# Editing a nanobody against a Microbacterium DUF86 protein

The target is a DUF86 domain-containing protein from an unclassified Microbacterium.

Target sequence: MTRAPRDRLLDMLASCDAIADHINRDDTDEGILFDALRMRLLEIGEAAKDLPTGLTDTEPEIPWSMIIRTRDRLAHHYFDTTHAIVFEAAHHEVPVLAQAVHRMLAVLDEA

Starting nanobody binder, numbered sequentially along the chain: QVQLVESGGGLVQPGRSLRLSCAASGYDISNAYAAWYRQAPGKQRELVASIDGFGDTDYADSVKGRFTISRDNGKNTVYLQMNSLKPEDTAVYYCNVAWGRYWGQGTQVTVSS

Modelled complex:
Amino acid sequence: MTRAPRDRLLDMLASCDAIADHINRDDTDEGILFDALRMRLLEIGEAAKDLPTGLTDTEPEIPWSMIIRTRDRLAHHYFDTTHAIVFEAAHHEVPVLAQAVHRMLAVLDEA
Amino acid sequence: QVQLVESGGGLVQPGRSLRLSCAASGYDISNAYAAWYRQAPGKQRELVASIDGFGDTDYADSVKGRFTISRDNGKNTVYLQMNSLKPEDTAVYYCNVAWGRYWGQGTQVTVSS
Repeated sequence: MTRAPRDRLLDMLASCDAIADHINRDDTDEGILFDALRMRLLEIGEAAKDLPTGLTDTEPEIPWSMIIRTRDRLAHHYFDTTHAIVFEAAHHEVPVLAQAVHRMLAVLDEA
Repeated sequence: QVQLVESGGGLVQPGRSLRLSCAASGYDISNAYAAWYRQAPGKQRELVASIDGFGDTDYADSVKGRFTISRDNGKNTVYLQMNSLKPEDTAVYYCNVAWGRYWGQGTQVTVSS
């Protein structure tokens, strides 16, 4: 029923890594790229749900509540605005999240 | 080079208002996450308010209804309007952009009689 915190963090890293791969490809149509990035962000939001507070508190600069609500945020705004936000997140914000998740995995491994 | 410069802090009496500004240069924050954090002496830094690229906001429970975060993309600036200030709001306030990627140097807010 409930996915373990380590597995959720690994899911998040896989999606972060996929985003990095997507933006580094130079043969992808922009519309296809946007759809792929959007899907990876939705996966990150789903994986972040039910992460224990004790774990997310170790990375307080990451906006966990906003990340958890990604599906609602992306569904309830105009397409042009969503496009710009998705590309901003992929290029500038997701790499920061990936580093935070690596630190969180190290915290779990020490426990 | 990206810089975030906070301003607007100071010493005020309880019940008064302050408006903090975070002016960004070297990075267009129009579509970025931006947030205000604060740190009181002997305490951990805590999120106060945030605004995402869509304009959706979140607030700490302790400041809801008193503080308002906003953005002026024409000035590349994020604001924190702080009303009904309490001594418990005394802290250094920091601007944060892009999920911790960029931080300002902080501005002191002191609320006392």

Every structure and outcome here is a computed prediction, and none rests on a binding measurement.

## The three binding loops

Q: Step 1 makes the edit Tyr33Arg in CDR1. How does it fare?

A: It scores below the starting design, which remains the incumbent, or best design so far. Both side chains rest against target Pro63 and Met66, and the backbone hydrogen bond to target Glu93 survives. Binder Trp99 even gains a hydrogen bond to that glutamate. The likely cost is a charge beside two nonpolar residues.

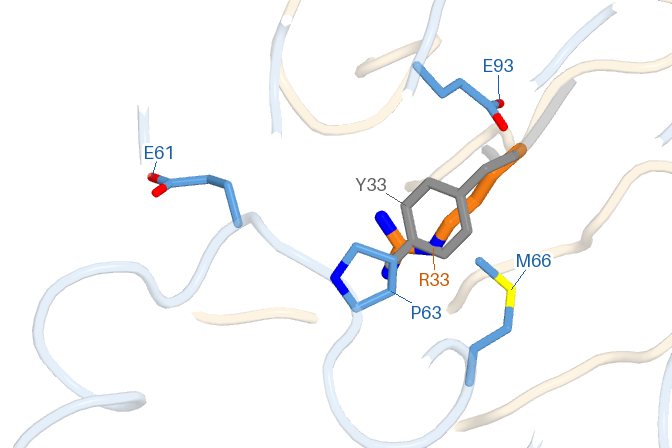
Tyr33Arg, with the old side chain gray, the new one orange, and target Glu61, Pro63, Met66 and Glu93 blue. Here and below, any dashes link polar atoms that lie close in one sampled model; a bond that most other predictions lack is treated as absent in the text.

Q: What happens when step 2 pairs Phe54Thr in CDR2 with Trp99Val in CDR3?

A: The modelled interface deteriorates sharply. Binder Thr54 hydrogen-bonds to target His77 but loses the ring's contacts with target Arg73, Leu74 and Thr82. Binder Val99 reaches target Pro63 and Glu93, whereas tryptophan also covers Met66, Ile67, Val96 and Leu97. Both edits probably bury less surface, though their effects cannot be separated.

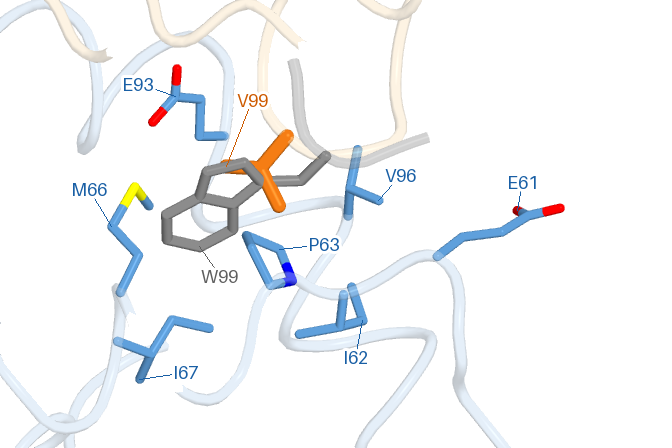
Trp99Val among target Pro63, Met66, Ile67, Glu93 and Val96.

## Position 54 in CDR2

Q: What does Phe54Tyr do in step 3?

A: It scores about level with the incumbent and is not kept. Tyrosine retains the contacts with target Arg73, Leu74, His77, Thr81, Thr82 and Ile85 and adds a hydrogen bond to Thr82. That bond may only repay the cost of taking the hydroxyl out of water.

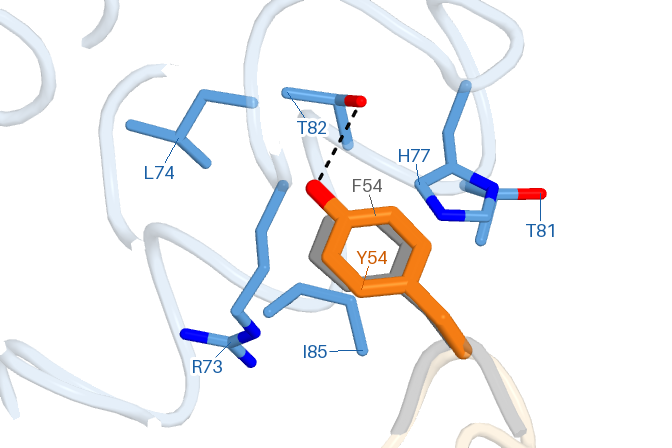
Phe54Tyr beside target Arg73, Leu74, His77, Thr81, Thr82 and Ile85.

Q: And Phe54Trp, in step 4?

A: This edit is predicted to improve binding and joins the incumbent. Tryptophan keeps phenylalanine's contacts except target Thr81, and hydrogen-bonds to target Thr82. Since tyrosine bonds there without benefit, the gain more plausibly comes from the broader ring fitting this patch.

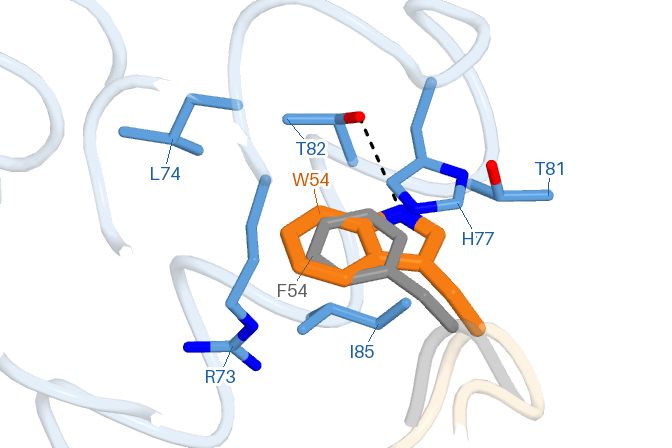
Phe54Trp beside target Arg73, Leu74, His77, Thr81, Thr82 and Ile85.

## Around target His92 and Pro63

Q: Step 5 combines Tyr27Gln in CDR1 with Ser50Val in CDR2. What follows?

A: The pair is inferior by the score. Binder Tyr27 hydrogen-bonds to target Glu88 and leans on target His92, while glutamine only grazes the histidine, to which binder Arg101 also loses a hydrogen bond. Valine sits more closely against target Met66 than serine does, apparently without making up the difference.

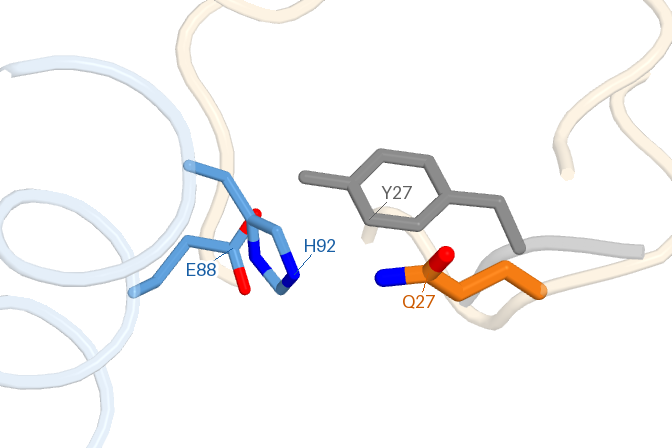
Tyr27Gln near target Glu88 and His92.

Q: How do Ile51Tyr and Asp56Glu in CDR2, plus Ala98Phe in CDR3, fare in step 6?

A: Together they are predicted to impair binding greatly. Binder Glu56 keeps the hydrogen bond to target His77 and adds a salt bridge to target Arg73, and binder Phe98 meets target His92. However, binder Tyr27, Asn31 and Arg101 each lose a contact with target Glu88 or His92. Binder position 51 has no stable target contact before or after, so tyrosine might disturb the nanobody's own packing. The contacts do not settle the cause.

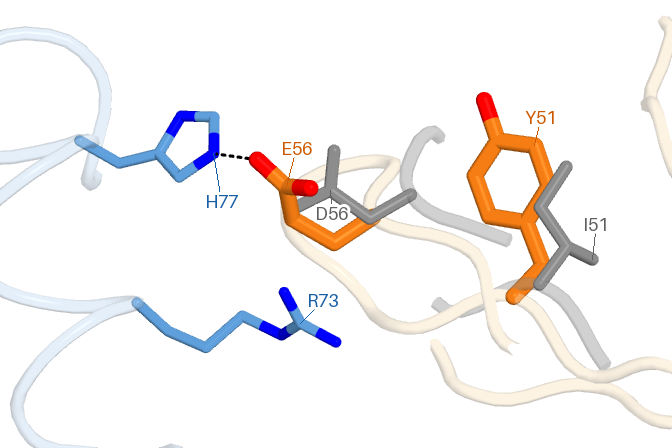
Asp56Glu and Ile51Tyr, with target Arg73 and His77.

Q: Step 7 makes Tyr33Phe and Trp99Phe. What is the effect?

A: Predicted binding is about unchanged, and the incumbent stays. Binder Phe33 reproduces tyrosine's contacts, suggesting that the hydroxyl is dispensable. Binder Phe99 loses target Leu97 but still covers target Pro63, Ile67, Glu93 and Val96, and the framework gains some packing. A smaller aromatic ring seems adequate for this mostly nonpolar patch.

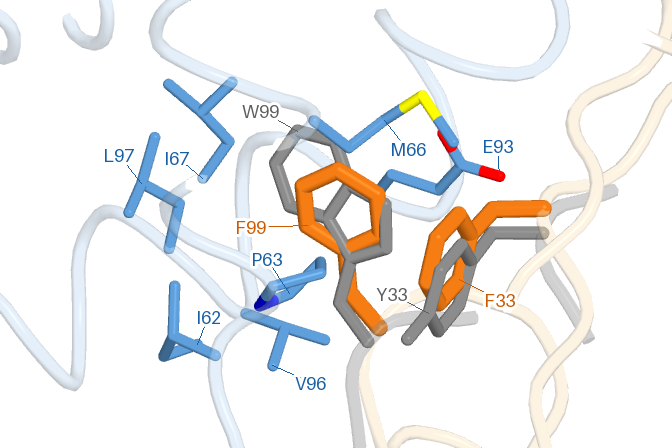
Trp99Phe and Tyr33Phe near target Pro63, Met66, Ile67, Glu93, Val96 and Leu97.

Q: What comes of Trp54Tyr, Ala98Leu and Trp99Ala in step 8?

A: The variant scores far below the incumbent. It cannot be placed reliably on the target, so its contacts are unknown. Alanine is too short to replace binder Trp99 against target Pro63, Ile67 and Val96, and leucine next door may not compensate. Giving up binder Trp54 could add to the loss.

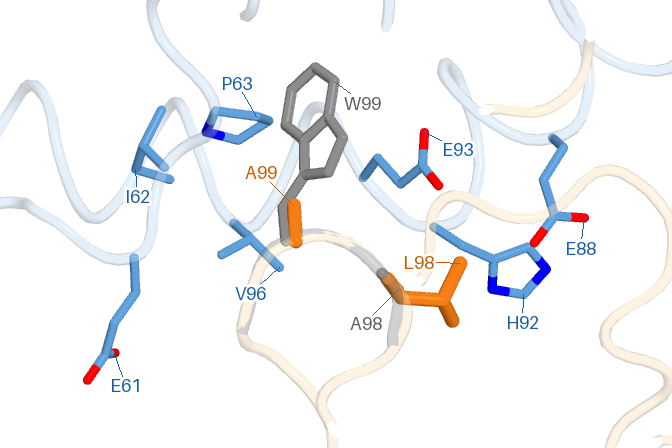
Trp99Ala and Ala98Leu, laid onto the earlier design's pose, near target Pro63, His92, Glu93 and Val96.

Q: Step 9 joins Tyr27Asn to the CDR3 edit Gly100Ala. How does it compare?

A: It is predicted to diminish binding. Asparagine keeps neither of tyrosine's contacts with target Glu88 and His92, and binder Arg101 again loses a hydrogen bond to that histidine. Alanine adds packing against target Glu61, which glycine only brushes. The resemblance to step 5 points toward the missing tyrosine, though neither step isolates it.

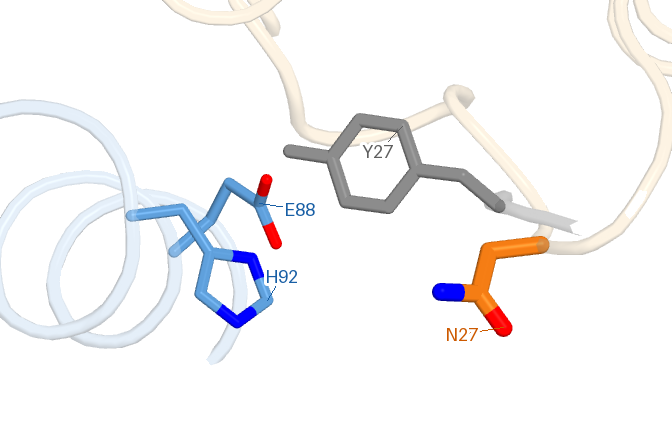
Tyr27Asn near target Glu88 and His92.

Q: What does Ala98Phe do alone, in step 10?

A: The score hardly moves, and the edit is set aside. The ring lies against target His92 and Glu93, which alanine only skims, and binder Tyr27 gains contacts. Perhaps offsetting this, binder Ala32 loses its packing against target Glu88, and binder Arg101 its hydrogen bond to the backbone of target His92.

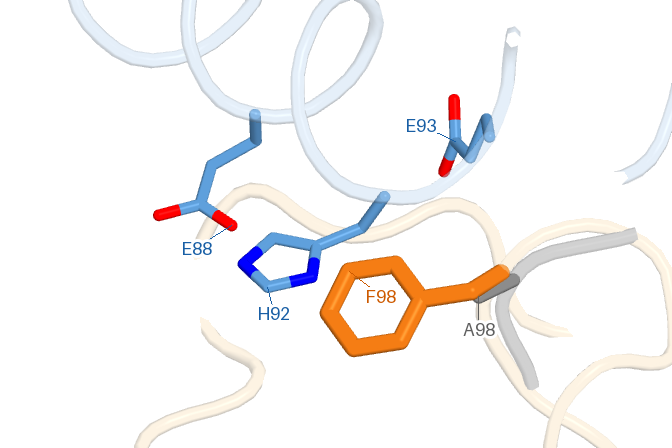
Ala98Phe beside target Glu88, His92 and Glu93.

Q: Step 11 brings together Tyr33Ile, Ala98Phe and Trp99Ala. What results?

A: The modelled interface improves, and all three edits enter the incumbent. Binder Phe98 now contacts target Ile62, Pro63, Glu93, Val96 and Leu97, largely the patch that binder Trp99 vacates, while binder Ala99 meets target His92. Binder Ile33 keeps tyrosine's contacts and adds packing against target Glu93. The gain comes despite binder Tyr27 and Arg101 losing contacts with target His92.

Comparison with step 10 suggests that phenylalanine can occupy this patch only once the tryptophan is gone. Still, no single edit can take the credit.

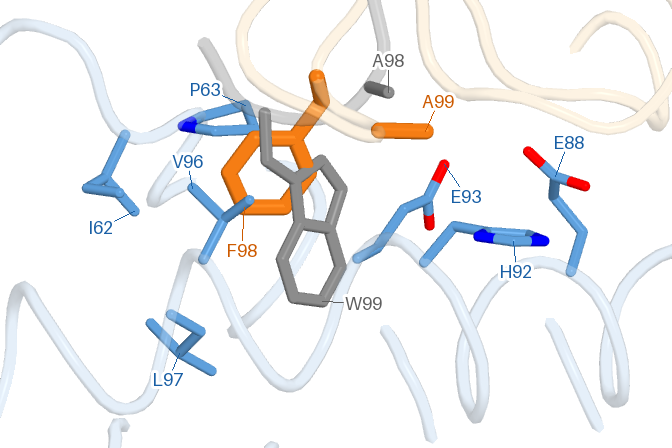
Trp99Ala and Ala98Phe, with the old binder laid onto the new pose, near target Ile62, Pro63, His92, Glu93, Val96 and Leu97.

Q: How does Tyr27Phe fare in step 12?

A: It is inferior to the incumbent by the score. Removing the hydroxyl removes the hydrogen bond to target Glu88, and the ring finds no lasting target contact. Other contacts shift both ways, but this lone edit supports the idea that the hydroxyl matters here.

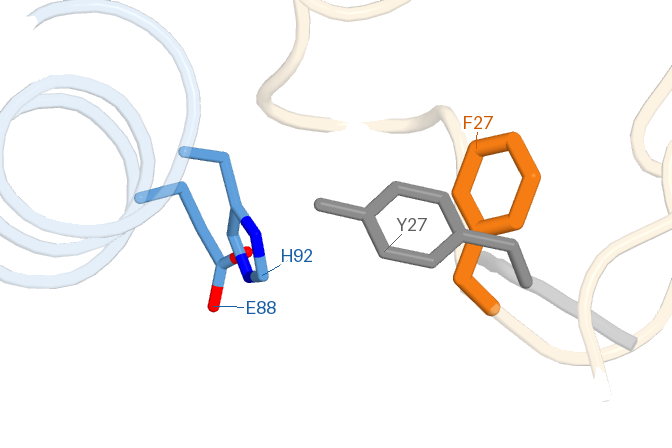
Tyr27Phe near target Glu88 and His92.

## Around target Glu93 and Val96

Q: Step 13 makes Ala32Ser in CDR1 and Arg101Gly in CDR3. What happens?

A: The pair is predicted to boost binding and is carried forward. Binder Ser32 trades alanine's packing against target Glu88 for a hydrogen bond to target Glu93. Binder Arg101 rests on target Val96 but lies near target Arg103, another positive charge. Glycine gives up most of that packing and presumably relieves the repulsion. Either edit, or both, could explain the gain.

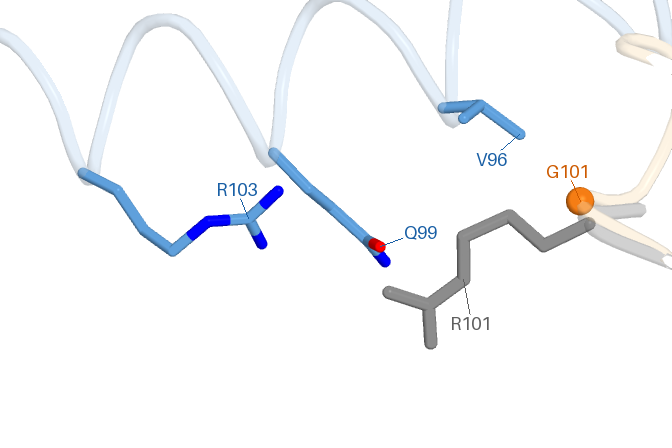
Arg101Gly near target Val96, Gln99 and Arg103.

Q: What about Gly101Ala in step 14?

A: It scores about the same, so the incumbent keeps glycine. The added methyl group restores packing against target Val96, but that contact appears to be worth little from this position.

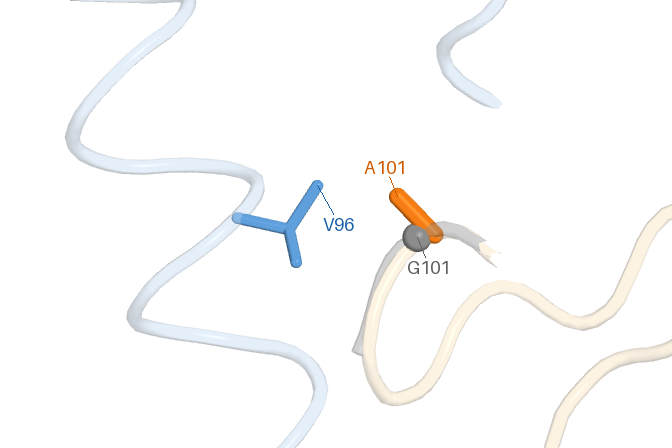
Gly101Ala beside target Val96.

## The CDR2 and CDR3 patches

Q: Step 16's predecessor, step 15, makes Trp54Met. How does it fare?

A: The modelled interface deteriorates greatly. Methionine still touches target Arg73, His77 and Ile85 but misses target Val86, which tryptophan reaches in the incumbent. Binder Ala99 also loses contact with target Glu88. A thin, flexible chain probably covers this surface less well than a broad, rigid ring.

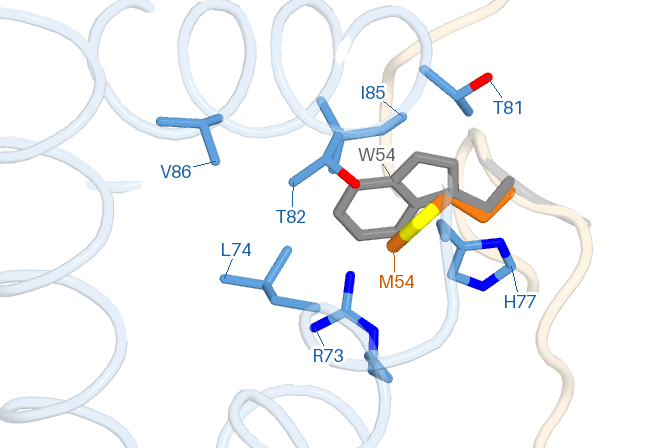
Trp54Met among target Arg73, His77, Ile85 and Val86.

Q: What do Ile51Asn and Phe98Tyr do in step 16?

A: They score far below the incumbent, and no dependable pose emerges to explain why. Binder Phe98 sits among target Ile62, Pro63, Ile67, Glu93 and Val96, where an added hydroxyl may be hard to bury. Binder Ile51 only grazes target Met66, so asparagine might instead unsettle the nanobody's core.

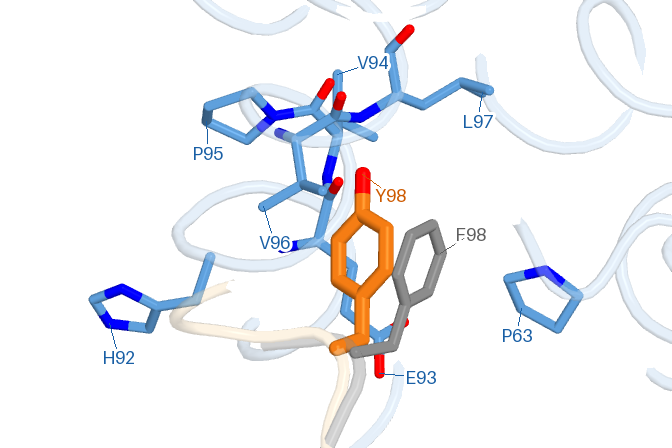
Phe98Tyr, laid onto the earlier design's pose, near target Pro63, Glu93, Val96 and Leu97.

## The whole interface

The best design is the incumbent from step 13, which carries Ala32Ser, Tyr33Ile, Phe54Trp, Ala98Phe, Trp99Ala and Arg101Gly. It scores far above the start, and its interface is predicted with confidence.

Final sequence: QVQLVESGGGLVQPGRSLRLSCAASGYDISNSIAAWYRQAPGKQRELVASIDGWGDTDYADSVKGRFTISRDNGKNTVYLQMNSLKPEDTAVYYCNVFAGGYWGQGTQVTVSS

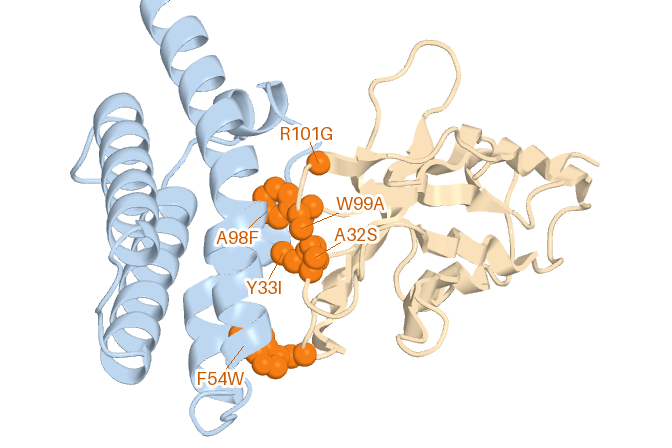
The final complex, with the target pale blue, the binder pale orange and side chains that differ from the start as orange spheres.

The predictions favor two aromatic anchors on the binder. One is tryptophan at 54, against target Arg73, His77, Ile85 and Val86. The other is a CDR3 ring against target Pro63, Ile67 and Val96, best supplied here by binder Phe98 together with a small Ala99 and a nonpolar Ile33.

Around these anchors, they favor polar partners for the target's charges: binder Tyr27 for target Glu88, and possibly binder Ser32 for target Glu93. Binder Asp52, Asp58 and Arg45 form salt bridges with target Arg73, Arg69 and Glu61 respectively, though no step tests them. Glycine or alanine suits binder position 101, where a positive charge would approach target Arg103.

The predictions disfavor arginine at binder position 33, replacing binder Tyr27, a nonaromatic residue at 54, and leaving the Pro63 patch of the target without a ring. Edits to binder Ile51 and tyrosine at 98 also warrant caution, although they appear only in combination with other edits.